The target is the E3 ubiquitin-protein ligase PRT6 from Arabidopsis thaliana.

Target sequence: RLGSGGGVCGSVWGQNDIAYRCRTCENDPTCAICVPCFQNGDHNSHDYSIIYTGGGCCDCGDETAWKPDGFCSNHKG

Starting nanobody, numbered sequentially along the chain: QVQLQESGGGLVQAGGSLRLSCAASGSTSSIKTTGWYRQAPGKEREQVAGIKSSGIIFYADSVKGRFTISRDNDTVYLQMNSLKPEDTAVYYCAAQDGLSFSYLDYIDYWGQGTQVTVSS

The predicted pose of the binder on its target:
Amino acid sequence: RLGSGGGVCGSVWGQNDIAYRCRTCENDPTCAICVPCFQNGDHNSHDYSIIYTGGGCCDCGDETAWKPDGFCSNHKG
Amino acid sequence: QVQLQESGGGLVQAGGSLRLSCAASGSTSSIKTTGWYRQAPGKEREQVAGIKSSGIIFYADSVKGRFTISRDNDTVYLQMNSLKPEDTAVYYCAAQDGLSFSYLDYIDYWGQGTQVTVSS
Repeated sequence: RLGSGGGVCGSVWGQNDIAYRCRTCENDPTCAICVPCFQNGDHNSHDYSIIYTGGGCCDCGDETAWKPDGFCSNHKG
Repeated sequence: QVQLQESGGGLVQAGGSLRLSCAASGSTSSIKTTGWYRQAPGKEREQVAGIKSSGIIFYADSVKGRFTISRDNDTVYLQMNSLKPEDTAVYYCAAQDGLSFSYLDYIDYWGQGTQVTVSS
């Protein structure tokens, strides 16, 4: 299990990496989180979809971009 | 509307440094994220670095430890150190009214680009 450091994930994407958008948790349409953070968070009943990135970084742990209820256990802030 | 103007590109020998600037003008209060992209001949445009309005910064793995992004008001800088011939590309400034960088298709504003050429 990963350490409990908290804070922002910030994993960087290249082109055509897979990420998740969640209309329930996002603060606007540009926000996304990586697959591990999505799977380790609670999105069971949420309005989510898979996206293919062209860059950027994971917003898990960044409460300016993503609702804290949607953070994974490793990035709860 | 927002206009982005890059400057600071040029020819430099390997191991050298350049500092790129991206000055934004117009309705700049709507900009939330700014970043740098580059495109080498025959390759797809790729992200180099970005800075969110929250101050969160990220870098592509290929430039970590060599490039530094920073912001001063409406100007964003890219300090490029230890340059390699592989860094040769047109560098583009990009900005958006979005909280994060997710897709190239969501970039609202692009600069015209500045050429960086690193000779061996």

All structures and binding effects here are computed estimates, untested by experiment.

## Variant 1

Q: If we introduced I57T, F58H and L99P, should we expect the binder to improve?

A: No, expect a decline, with no reliable pose. In the starting binder, CDR2 residue I57 has no steady contact, while F58 rests against target V12, G56 and C57. CDR3 residue L99 meets target N27, D28 and C31, and its backbone hydrogen-bonds to D28 and T30. Proline lacks a backbone NH and could disrupt that arrangement, though its effect is not isolated.

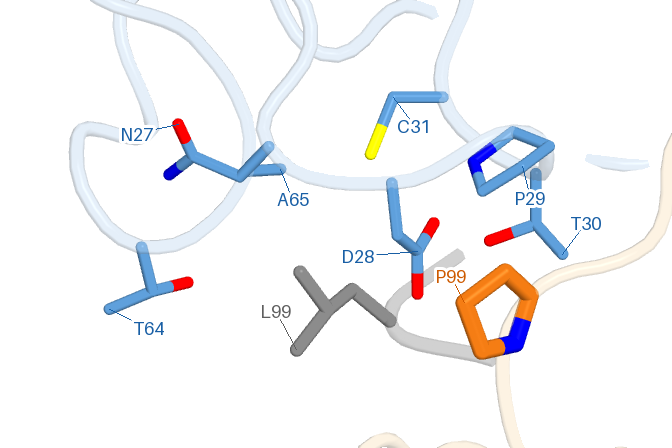
L99P laid onto the earlier pose near target D28 and T30, with the old side chain gray, the new one orange and target residues blue. Each close-up shows one of several predicted models, with close polar atoms joined by dashes; the text follows the consensus of the predictions, so the two can differ.

## Variant 2

Q: What does S102W do to predicted binding?

A: Nothing notable. In CDR3, S102 hydrogen-bonds to the backbone of target T30. Tryptophan spreads across target W13, T30, C31, A32, I51 and T53, and bonds to the backbones of P29 and G54. Binder L104 also reaches target G54, but binder Y103 loses target I51, which may offset the gains. The starting design stays.

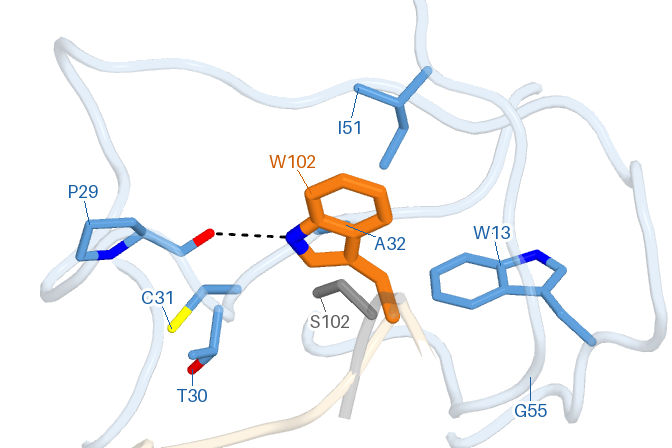
S102W among target W13, T30, A32 and I51.

## Variant 3

Q: Is it correct to say that the F58H, L99H variant outperforms the best design so far?

A: Correct, according to the prediction, and both substitutions carry forward. H58 keeps target G56 and C57 but loses V12. H99 preserves the backbone bonds to target D28 and T30 while its contacts shift to T64 and A65. Binder K52 trades its salt bridge with target D62 for a bond to the C57 backbone, and binder S54 bonds to D62 instead. A polar ring may suit the acidic surroundings of position 99, but neither histidine can be credited alone.

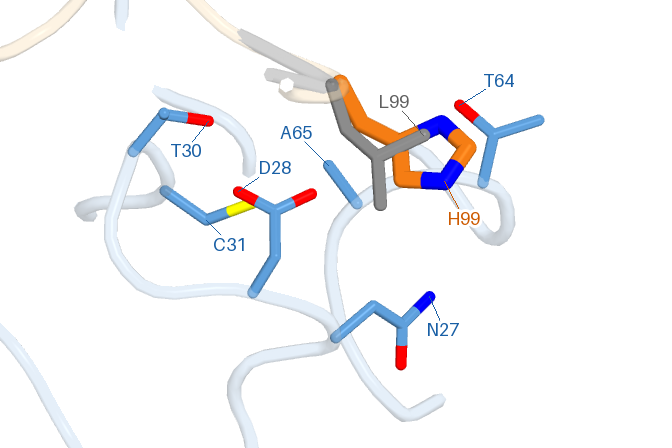
L99H near target D28, T30, T64 and A65.

## Variant 4

Q: What would you expect if G98N were applied to the binder?

A: Expect much weaker binding. G98, in CDR3, only grazes target D28 and T30, yet with asparagine the model finds no dependable pose. The loop probably needs either the space glycine leaves or the backbone angles it allows.

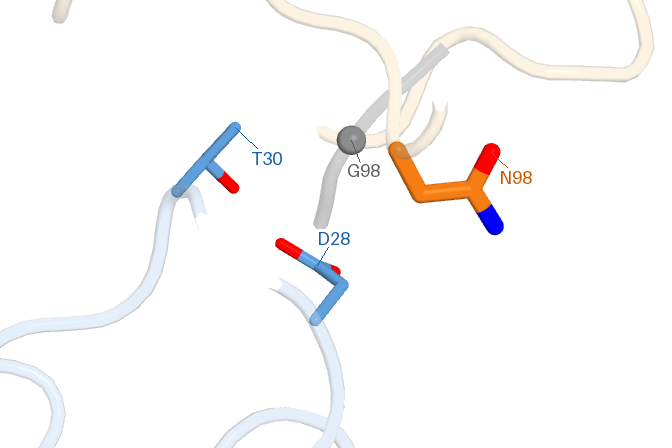
G98N beside target D28 and T30.

## Variant 5

Q: Would K52R and I56K likely compromise the binder's hold?

A: Yes, severely: the prediction no longer settles on a pose. In CDR2, K52 forms a salt bridge with target D59 and bonds to the C57 backbone, while I56 lies against target V8 and D62. Positive charge seems suited to these aspartates, but arginine may be too bulky, or a second lysine may spoil the nonpolar contact with V8.

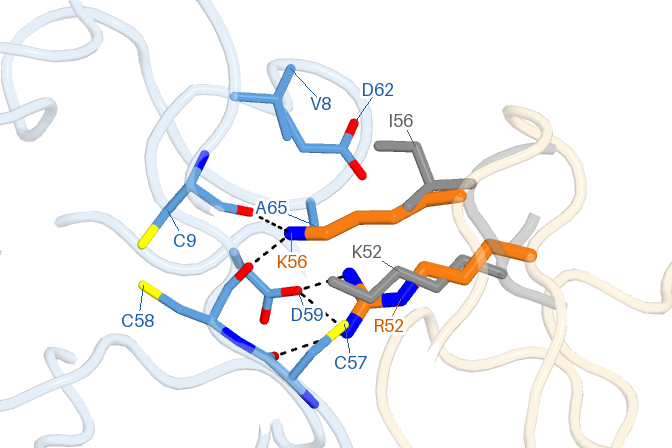
K52R and I56K near target V8, C57, D59 and D62.

## Variant 6

Q: If we introduced S53R, S54D and F101L, should we expect an improvement?

A: No, expect a steep decline and an uncertain pose. Binder S53 skims target T64, and binder F101 skims target T30, G55 and G56. Binder S54 does more, touching target T64 and hydrogen-bonding to D62. An aspartate there could repel D62, although the other substitutions may also contribute.

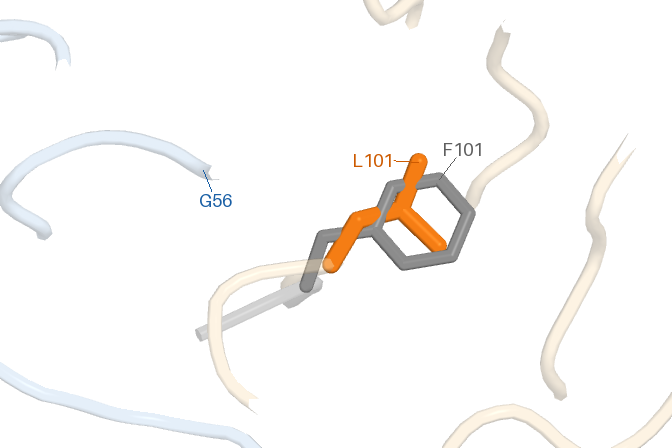
F101L beside target G56.

## Variant 7

Q: What does Y103G do to binding in the model?

A: Binding holds steady, so the substitution is not kept. Binder Y103 leans on target I51, whereas glycine merely brushes target G54. Binder S102 picks up contact with target T30. The tyrosine ring appears dispensable.

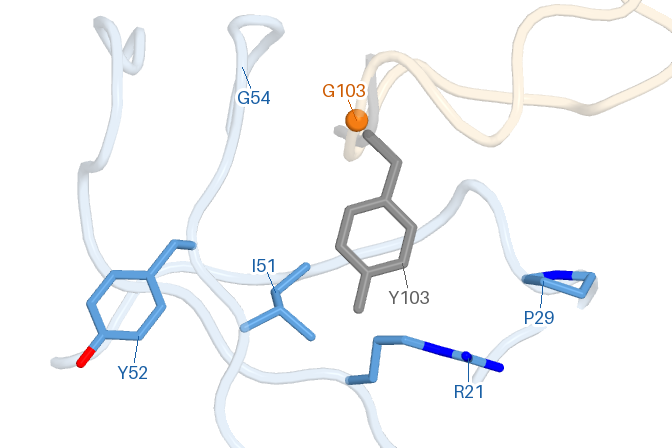
Y103G near target I51 and G54.

## Variant 8

Q: Does the Q96A, Y103D variant outperform the best design so far?

A: No, it is predicted to underperform. At CDR3 position 96, alanine loses glutamine's faint contact with target T30. D103 exchanges target I51 for T53 and a bond to the G54 backbone. Binder K52 regains target D62 but releases C57, and binder S54 loses target D62 and T64. Burying a charge at 103 might be costly, but these contacts do not settle the cause.

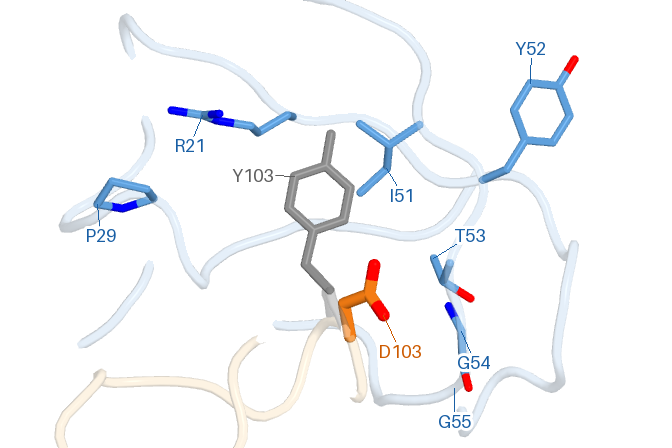
Y103D near target I51, T53 and G54.

## Variant 9

Q: What would you expect from K52R, S100Y and F101Q together?

A: Expect far weaker binding, without a trustworthy pose. Binder S100 nestles against target T30 and C31, bonding to T30 through its backbone and also to D59. Tyrosine probably cannot fit that small polar site. Binder F101 has only light contacts to lose, while K52R again alters a partner of target D59, so the cause remains open.

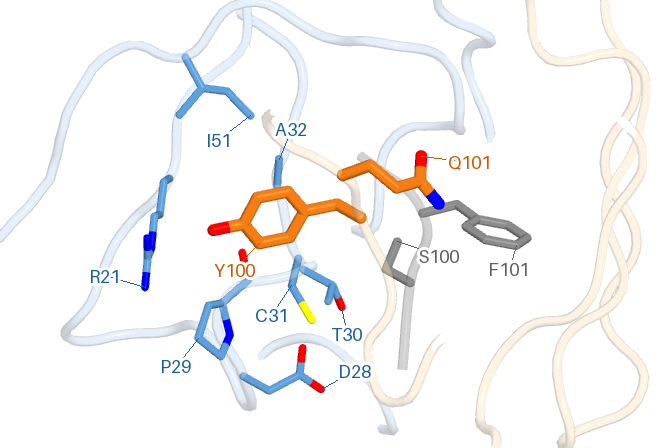
S100Y and F101Q laid onto the earlier pose near target T30, C31 and A32.

## Variant 10

Q: Would Q96S, S102W and I107L likely loosen the binder's hold?

A: Unlikely; the hold is predicted to tighten, and all three carry forward. W102 keeps serine's backbone bond to target T30, gives up the one to G54, bonds to the P29 backbone, and covers T30, C31, A32 and I51. Binder F101 gains a backbone bond to target T30. Neither S96 nor L107, both in CDR3, steadily touches the target.

Binder K52 and S54 shift as in variant 8, so that shift alone does not dictate the outcome. Since S102W was neutral earlier, the tryptophan may need support from the other substitutions.

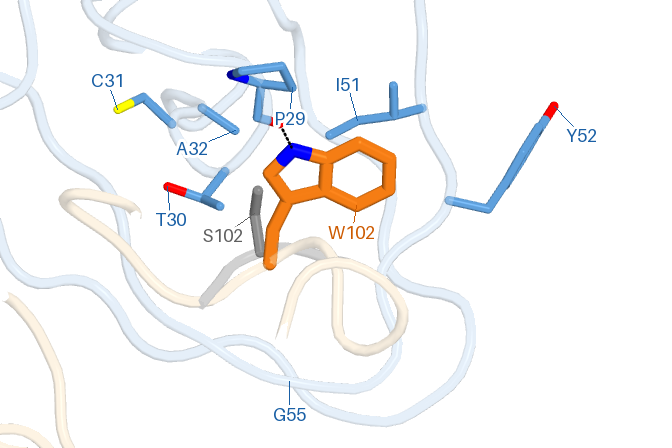
S102W against target T30, C31, A32 and I51.

## Variant 11

Q: If we introduced Y103S, should we expect the binder to improve?

A: Yes, improvement is expected, and the substitution is kept. Binder Y103 now only brushes target P29 and T30, and serine has no steady contact. The gain appears next door, where binder W102 adds target R21 and Y52 and a backbone bond to G54. A smaller neighbor plausibly lets the tryptophan settle. That would also explain why Y103G brought no benefit while position 102 held serine.

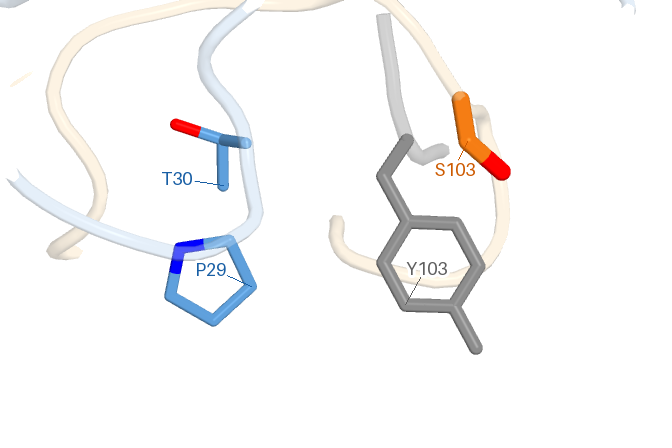
Y103S near target P29 and T30.

## Variant 12

Q: What do S54Y, F101W and Y106N do to predicted binding?

A: They weaken it greatly. Binder Y54 presses closer to target T64, and W101 adds target G55 and G56 while keeping its backbone bond to T30. In CDR3, N106 retains target T30 but loses tyrosine's contact with P29 and hydrogen bond to R21. Binder W102 gains target W13 but loses C31 and Y52. The shorter residue at 106 or crowding beside the tryptophan could be responsible.

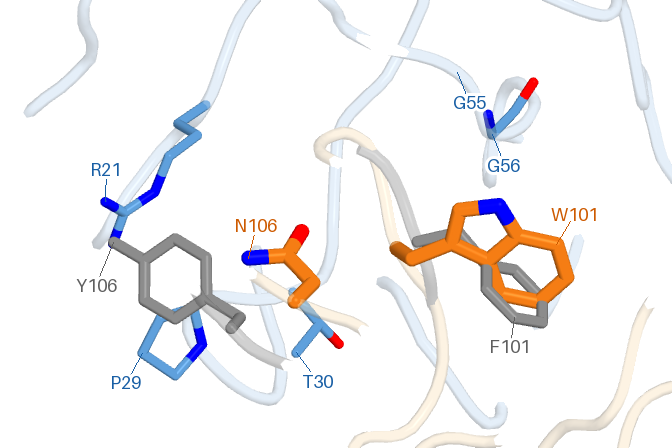
F101W and Y106N near target R21, P29, T30 and G55.

## Variant 13

Q: Is the I56L, Y59D variant stronger than the best design so far?

A: No, predicted performance is on par, and neither substitution is kept. Binder L56 retains target D62 but loses V8. CDR2 position 59 just grazes target V12 as either tyrosine or aspartate. This edge of the interface seems to tolerate some change.

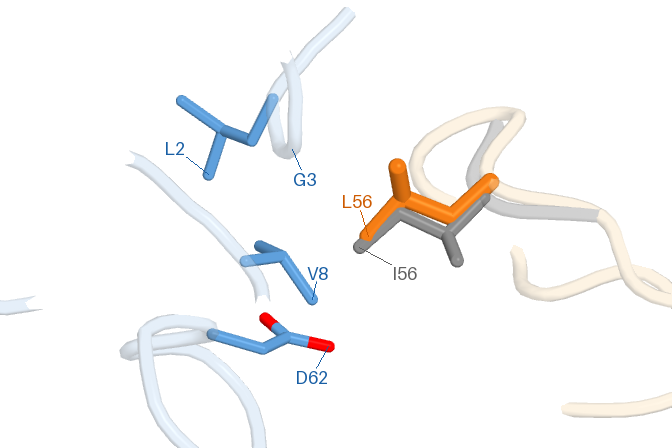
I56L near target V8 and D62.

## Variant 14

Q: What would you expect if G98A and F101S were applied?

A: Expect much weaker binding, despite several new contacts. Binder A98 presses against target T30. S101 keeps its backbone bond to target T30 and adds contact with C31 and bonds to C57 and D59. However, binder H99 loses its backbone bond to target D28, and binder H58 and framework Q47 both lose target G56. As with G98N, a side chain at 98 may displace the loop, though F101S could share the blame.

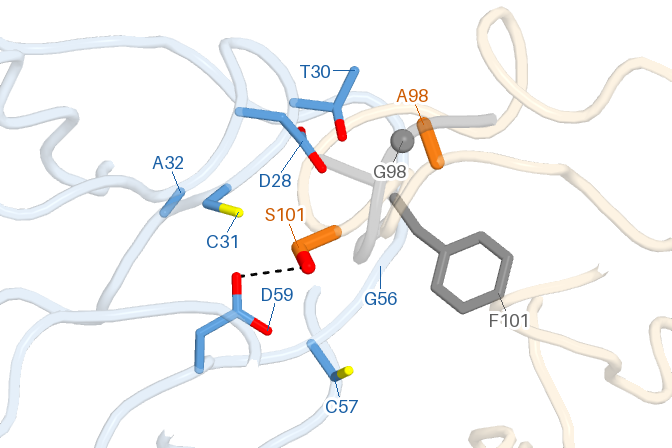
G98A and F101S near target T30, C31, C57 and D59.

## Variant 15

Q: Would I56L and H99F likely compromise the hold?

A: Yes, the model predicts a large loss. Binder L56 preserves both target V8 and D62. F99 keeps the backbone bonds and adds target N27, but cannot reproduce histidine's side-chain hydrogen bond to D28. Binder R45 also loses its bond to target Q15, W102 loses target Y52, and Y106 its bond to target R21. Because I56L was tolerated in variant 13, phenylalanine is the likelier cause.

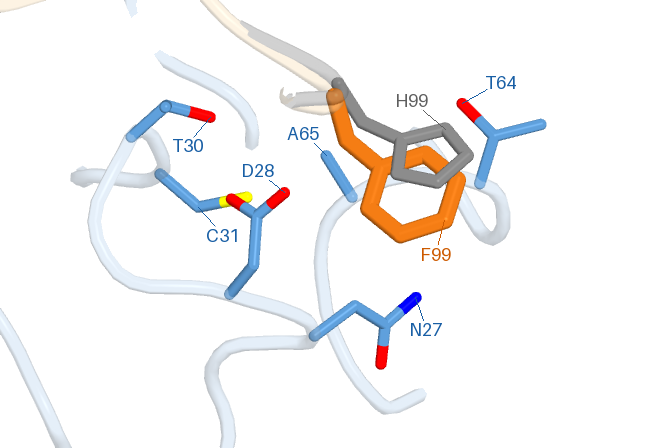
H99F near target N27, D28, T64 and A65.

## Variant 16

Q: If we introduced L107I, should we expect an improvement?

A: No, expect a decline. Neither side chain at binder position 107 steadily contacts the target, so the effect is presumably indirect. Binder K52 gains target C57, while binder W102 loses target Y52. Isoleucine branches closer to the backbone than leucine and may shift CDR3 slightly. This reversal supports a role for I107L in the earlier gain.

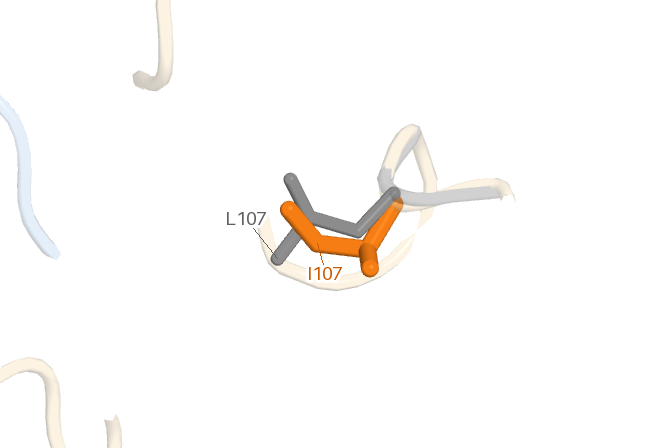
L107I, with no target residue close enough to draw.

## Variant 17

Q: What do H99S and W102S do to binding in the prediction?

A: They weaken it sharply. Binder S99 still bonds to target D28 and T30, touches A65 and adds a bond to the T64 backbone. S102 bonds only to target T30, giving up tryptophan's contacts with R21, P29, C31, A32, I51, Y52 and G54. Binder I56 also loses target V8. Losing the large ring probably matters most, although it is not tested alone.

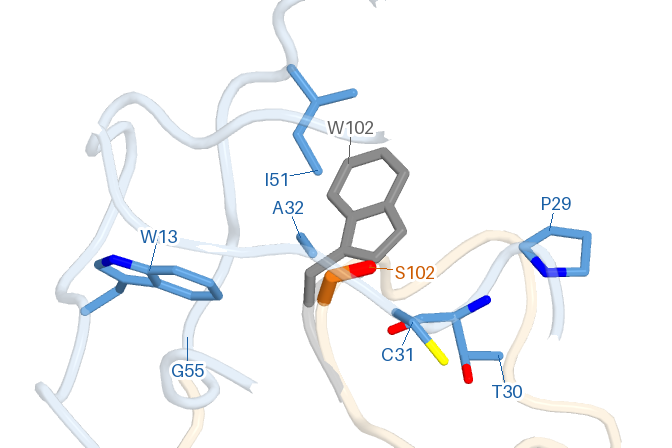
W102S near target T30, C31, A32 and I51.

## What the predictions favor

The best design overall is variant 11, carrying F58H, Q96S, L99H, S102W, Y103S and I107L. It has a confidently modeled interface and is predicted to bind far better than the start.

Final sequence: QVQLQESGGGLVQAGGSLRLSCAASGSTSSIKTTGWYRQAPGKEREQVAGIKSSGIIHYADSVKGRFTISRDNDTVYLQMNSLKPEDTAVYYCAASDGHSFWSLDYLDYWGQGTQVTVSS

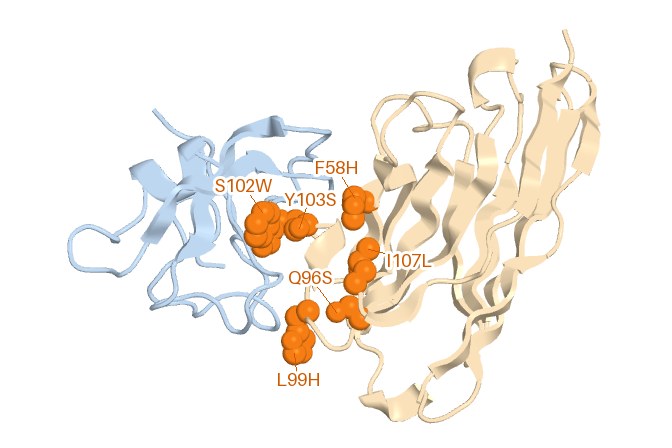
The final complex, with the target pale blue, the binder pale orange and side chains that differ from the start as orange spheres.

The predictions favor a CDR3 whose backbone, from 99 to 102, hydrogen-bonds along the target's D28 to T30 loop. They favor glycine at binder position 98, a histidine at 99 that can bond to target D28, and a small serine at 100 that reaches target D59. Binder W102 covers the patch around target A32, I51 and Y52, apparently helped by a small neighbor at 103 and leucine at 107. Binder Y106 supplies a ring against target P29 and a bond to R21.

In CDR2, they favor lysine at 52 between target D59 and D62, an aliphatic residue at 56, and histidine at 58 against target V12, G56 and C57. Framework R45 and Q47 add bonds to target Q15 and G56.

The clearest changes to avoid are a side chain at binder position 98 and isoleucine at 107. Evidence from combined substitutions also argues against proline or phenylalanine at 99, bulk at 100, arginine at 52, and replacing F101, W102 or Y106. Extra contacts alone are a poor guide to predicted binding: the favored changes preserve the loop's backbone bonds and leave the tryptophan room to settle.